Designing a minibinder against 1,2-epoxyphenylacetyl-CoA isomerase

The target is 1,2-epoxyphenylacetyl-CoA isomerase from Pseudomonadota.

Target sequence: MTAPQTAPQIKHYPQLETERQGNVLIVRLDNEAARNSLTREIRYSLREVTREVQDDYSIRAIYLTGKGPTFCAGGDLRMLTESKAPMERHRRFRHAASFMPQLMTLDRPVVCGVRGVAIGGGMGLALMADTIVAGNSAQFMAGFFRLGVVPDCLTLFTLPRLIGLAKARAFFYANTTWDTQEALANGIVSQVVDDEDVDAVGIALAHKYAEGPAEVMGLAKTVMLKSFESSLTEMMDYEDYAQVLAQSGPEFEEGLSALIDKRKPDYGAAARRAGFSDGMPKAKE

Starting binder sequence: SDEEALRWIDENIDDDPAAWIFYRYGRKLRAGMLSPDDARAVRRLLRKHRHSENPDVKLVVRLILN

Every structure and binding outcome described here is computed rather than measured.

What happens when the starting binder takes asparagine in place of Pro17 and glycine in place of Ile21, both in helix 2?

Prediction: A large gain, and this variant becomes the parent, the design on which further mutations are made. Asn17 keeps proline's contacts with target Phe276 and Pro281 and adds a hydrogen bond to the backbone of target Lys282. Gly21 only grazes target Pro281, where isoleucine rested. The new bond and reduced bulk may help this target loop settle against the binder, though neither mutation can be credited alone.

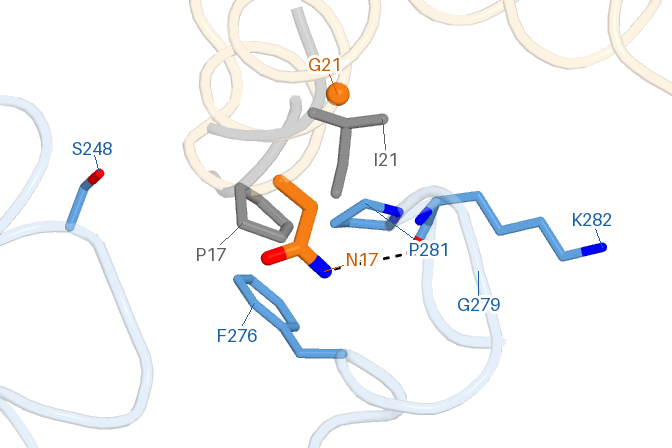
Asparagine in place of Pro17 and glycine in place of Ile21, with old side chains gray, new ones orange, and target residues, including Phe276, Pro281 and Lys282, blue. Here and below, any dashes link polar atoms that lie close in one sampled model; only those that persist from model to model count as bonds in the text.

How does methionine in place of Asp56, in the binder's helix 4, fare?

Prediction: The mutation is computed to be favorable and is carried forward. Aspartate made only glancing contact with target Val244 and Leu245, whereas methionine lies against both and reaches Ser248. A flexible nonpolar chain probably suits this greasy patch better than a carboxylate, which is costly to withdraw from water.

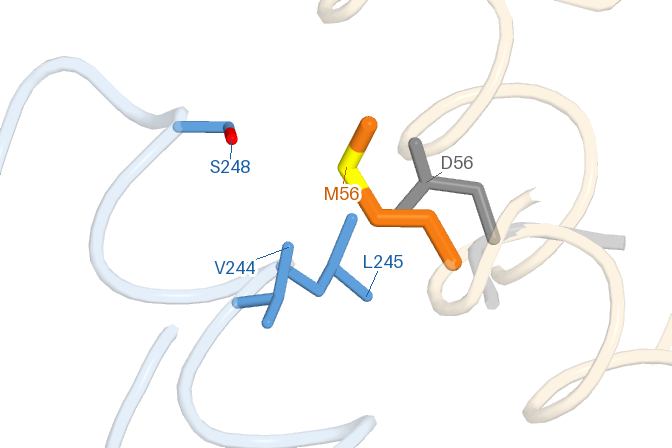
Methionine in place of Asp56, with target Val244, Leu245 and Ser248.

What about proline in place of Asp16 in helix 2, together with phenylalanine in place of Ile64 in helix 4?

Prediction: Modelled binding is stronger, and both mutations join the parent. Pro16 touches target Ser248 as aspartate did, while Phe64 reaches target Thr222 from a position that had no steady contact. Proline may stiffen the start of its helix and the ring may extend the interface, but their contributions cannot be separated.

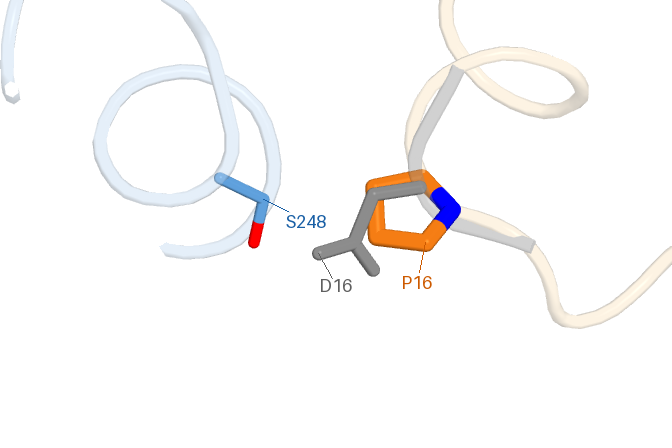
Proline in place of Asp16, beside target Ser248.

What follows from leucine in place of Pro16 and isoleucine in place of Arg24, both in helix 2?

Prediction: A large loss, so the parent stays. Leu16 still meets target Ser248. Arg24, however, formed a salt bridge with target Glu215, hydrogen-bonded to the backbone of Phe276 and Gly279, and lay against Tyr57, Phe276 and Pro281. Short, uncharged isoleucine merely brushes Tyr57, making it the likelier cause.

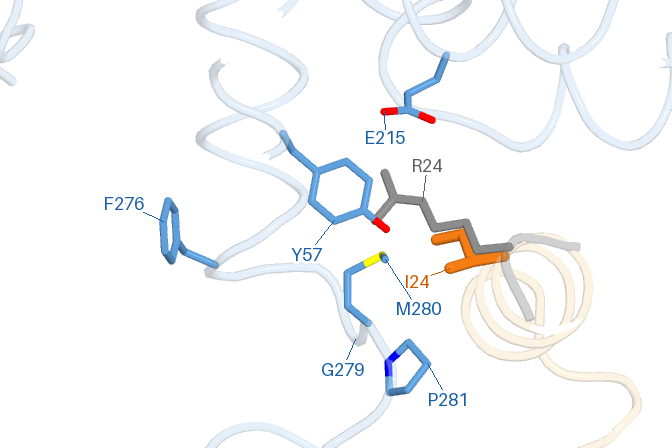
Isoleucine in place of Arg24, with target Tyr57, Glu215, Phe276 and Gly279.

How does the binder respond to tyrosine in place of Pro55 and leucine in place of Met56, in helix 4?

Prediction: Computed affinity is much lower, and neither mutation is kept. Tyr55 retains proline's contacts with target Tyr241 and Val244, and Leu56 retains methionine's with Val244 and Leu245. Binder Phe64 loses touch with target Thr222, but the contacts do not readily explain so large a drop.

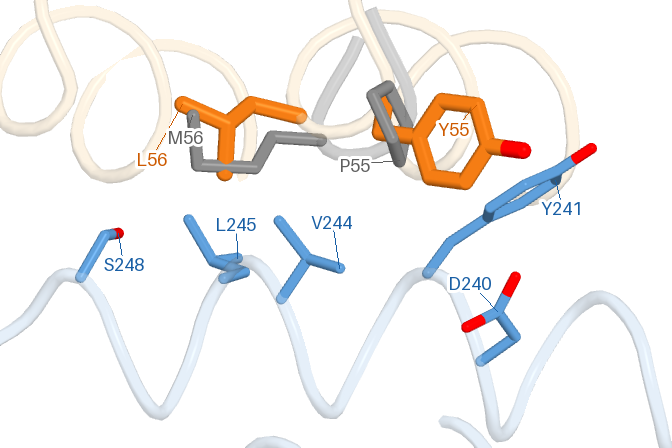
Tyrosine in place of Pro55 and leucine in place of Met56, with target Tyr241, Val244 and Leu245.

What if alanine stands in place of Ile9 in helix 1, and histidine in place of Arg24?

Prediction: The pair is expected to be deleterious and is set aside. Ala9 gives up isoleucine's contact with target Met280. His24 hydrogen-bonds to target Glu215 but lacks arginine's salt bridge and its hold on the loop around Phe276. Either loss could matter.

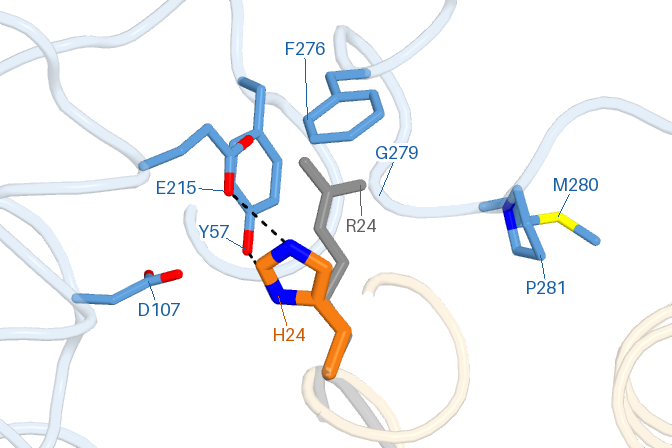
Histidine in place of Arg24, with target Tyr57, Glu215 and Phe276.

What is the effect of glutamate in place of Arg24, with proline in place of Arg62 in helix 4?

Prediction: This variant is computed to be strongly unfavorable, leaving the parent unchanged. Glu24 hydrogen-bonds to target Tyr57, but forfeits the Glu215 salt bridge and brings a negative charge near target Asp107. Pro62 keeps contact with target Tyr238 and loses Asp237. Charge repulsion and a proline straining its helix are both plausible causes.

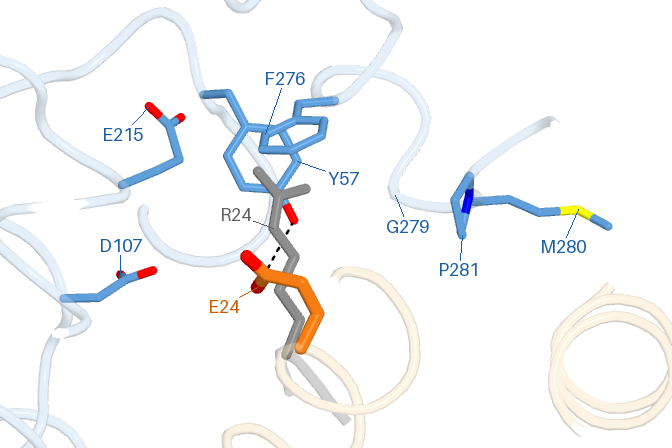
Glutamate in place of Arg24, with target Tyr57, Asp107 and Glu215.

How does tyrosine in place of Leu59, in helix 4, compare with the parent?

Prediction: Modelled binding is far weaker, so leucine stays. Leu59 nestles among target Tyr238, Tyr241, Ala242 and Leu245. Tyrosine keeps these neighbors, reaches Leu219 and Val223, and hydrogen-bonds to the Leu219 backbone. Meanwhile binder Ala5 and Ile9 lose target Met280, and binder Phe64 loses Thr222. The larger ring may shift the whole binder, so added local contacts need not mean a better fit.

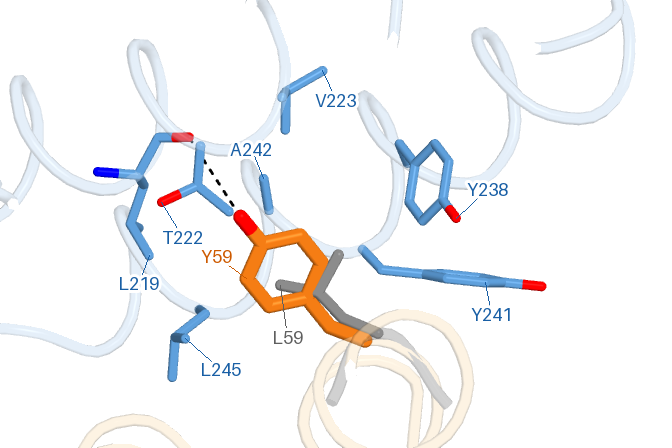
Tyrosine in place of Leu59, with target Leu219, Val223, Tyr238, Tyr241 and Leu245.

What does histidine in place of Arg62 do?

Prediction: The mutation is computed to be neutral and is not adopted. Histidine loses the salt bridge to target Asp237, but stays against Tyr238, adds a backbone hydrogen bond with it and touches Tyr241. Either the salt bridge is worth little or the new contacts compensate.

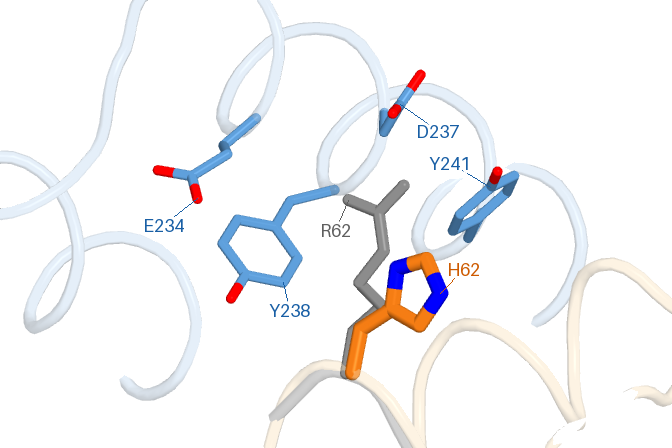
Histidine in place of Arg62, with target Asp237, Tyr238 and Tyr241.

What comes of arginine in place of Trp8 in helix 1, plus alanine in place of Met56?

Prediction: A large loss in expected affinity, and the parent stands. Trp8 lay against target Met280 and Ala283; arginine keeps Met280 and hydrogen-bonds to the Pro281 backbone. Ala56 touches target Leu245 but no longer Val244. Reduced nonpolar surface at either site may be responsible.

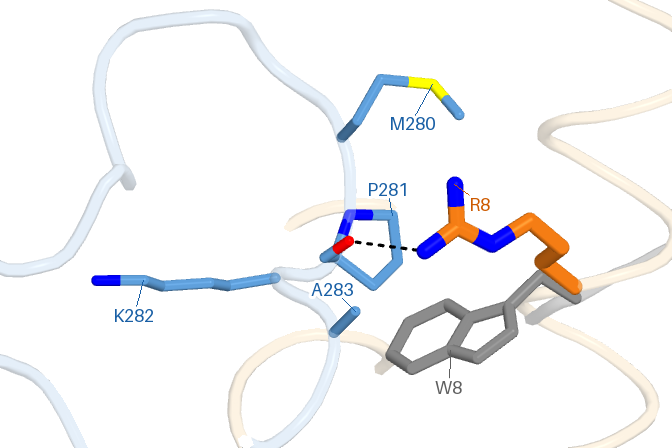
Arginine in place of Trp8, with target Met280, Pro281 and Ala283.

And if arginine in place of Trp8 is paired with aspartate in place of Asn17?

Prediction: Computed binding is weaker, and both mutations are dropped. Here Arg8 only skims the target loop. Asp17 stays against target Pro281 but loses the hydrogen bond to the Lys282 backbone, perhaps because its side chain, unlike asparagine's, cannot donate one. The share due to each mutation is unknown.

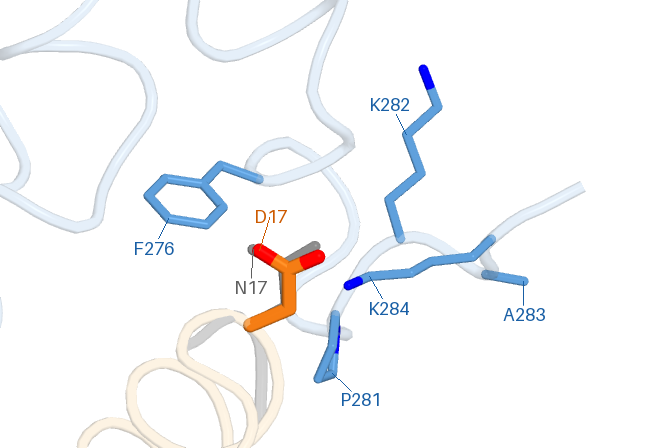
Aspartate in place of Asn17, with target Pro281 and Lys282.

What happens with threonine in place of Ala5 in helix 1 and isoleucine in place of Pro55?

Prediction: The pair is computed to be unfavorable and is not kept. Thr5 still meets target Met280, and Ile55 still meets Tyr241 and Val244. Binder Ile9 slips off Met280, but the contacts otherwise offer little explanation.

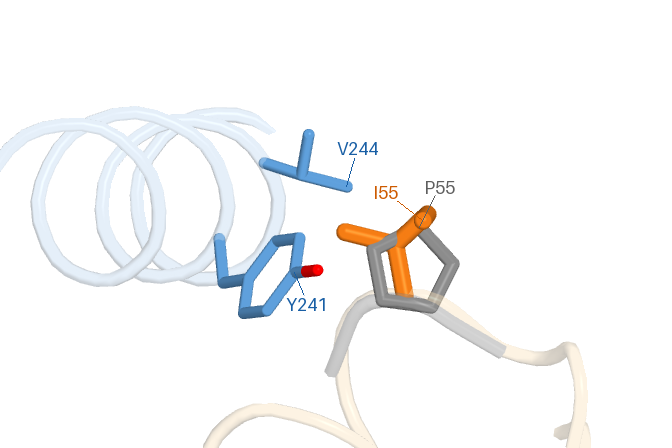
Isoleucine in place of Pro55, with target Tyr241 and Val244.

Where does methionine in place of Arg62 leave the design?

Prediction: Expected affinity is about the same, so arginine remains. Methionine lies along target Asp237, Tyr238 and Tyr241, with a backbone hydrogen bond to Tyr238 and no salt bridge. As with histidine, this suggests that a positive charge is dispensable here.

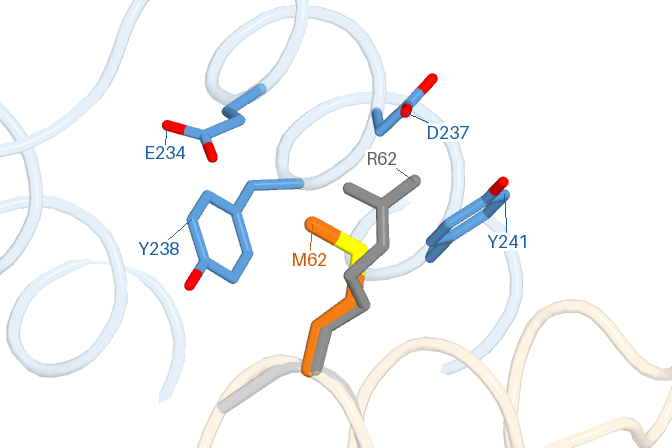
Methionine in place of Arg62, with target Asp237, Tyr238 and Tyr241.

What about isoleucine in place of Gly21 and tryptophan in place of Tyr23, both in helix 2?

Prediction: A loss in modelled binding, and the parent is retained. Ile21 rests on target Pro281 again, while binder Arg24 loses that contact. Trp23 stays against target Leu219 and Thr222, but lacks tyrosine's contact with Leu245 and its hydrogen bonds to Thr222 and the Gly218 backbone. Crowding at the loop, the missing hydroxyl or both may account for the result.

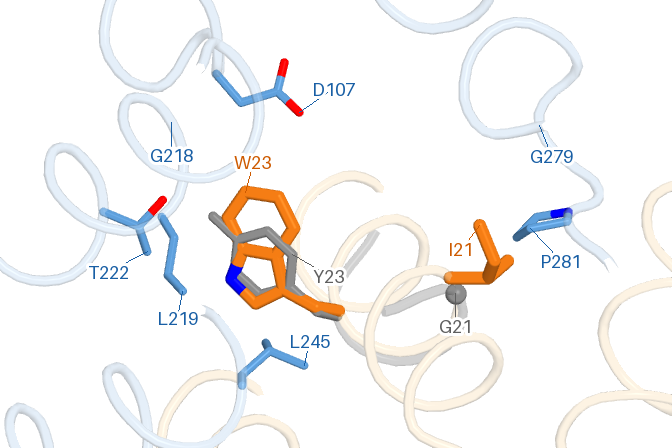
Isoleucine in place of Gly21 and tryptophan in place of Tyr23, with target Gly218, Thr222, Leu245 and Pro281.

The best design overall carries Pro16, Asn17, Gly21, Met56 and Phe64. Its predicted binding is far stronger than that of the starting binder, and its interface is modelled with confidence.

Final binder sequence: SDEEALRWIDENIDDPNAAWGFYRYGRKLRAGMLSPDDARAVRRLLRKHRHSENPMVKLVVRLFLN

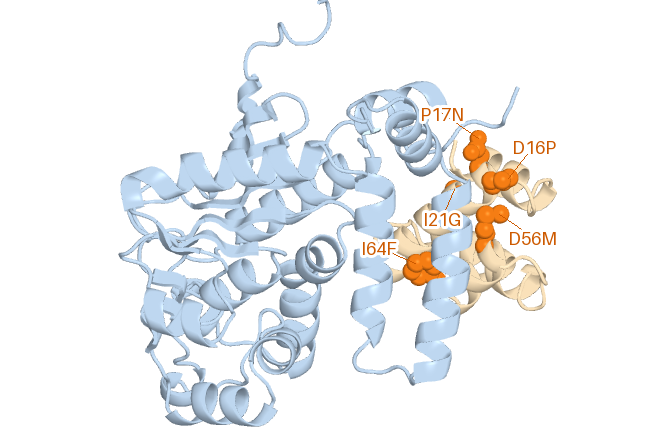
The whole final complex, with the target pale blue, the binder pale orange and side chains that differ from the start as orange spheres.

Against this target, the predictions favor an interface carried by helices 2 and 4. In helix 2, they favor a long, positive Arg24 for target Glu215 and the nearby loop backbone, hydrogen-bonding side chains at Asn17 and Tyr23, and little bulk at position 21, although all these preferences are inferred from paired mutations. Binder Trp20 rests on target Leu219, Leu245 and Phe276, while binder Arg27 and Lys28 form salt bridges with target Asp107 and Asp55 respectively; these positions are untested.

In helix 4, the predictions favor nonpolar side chains of fitting size: methionine over aspartate at 56 and leucine over tyrosine at 59, each shown by a single mutation. Position 62 accepts arginine, histidine or methionine. Pro16 and Phe64 are favored as a pair, and paired mutations also argue for keeping Pro55 and, in helix 1, Trp8. The changes to avoid are shortening Arg24 or reversing its charge, putting a bulky polar ring at 59, and stripping nonpolar surface from the positions facing target Val244, Leu245 and Met280.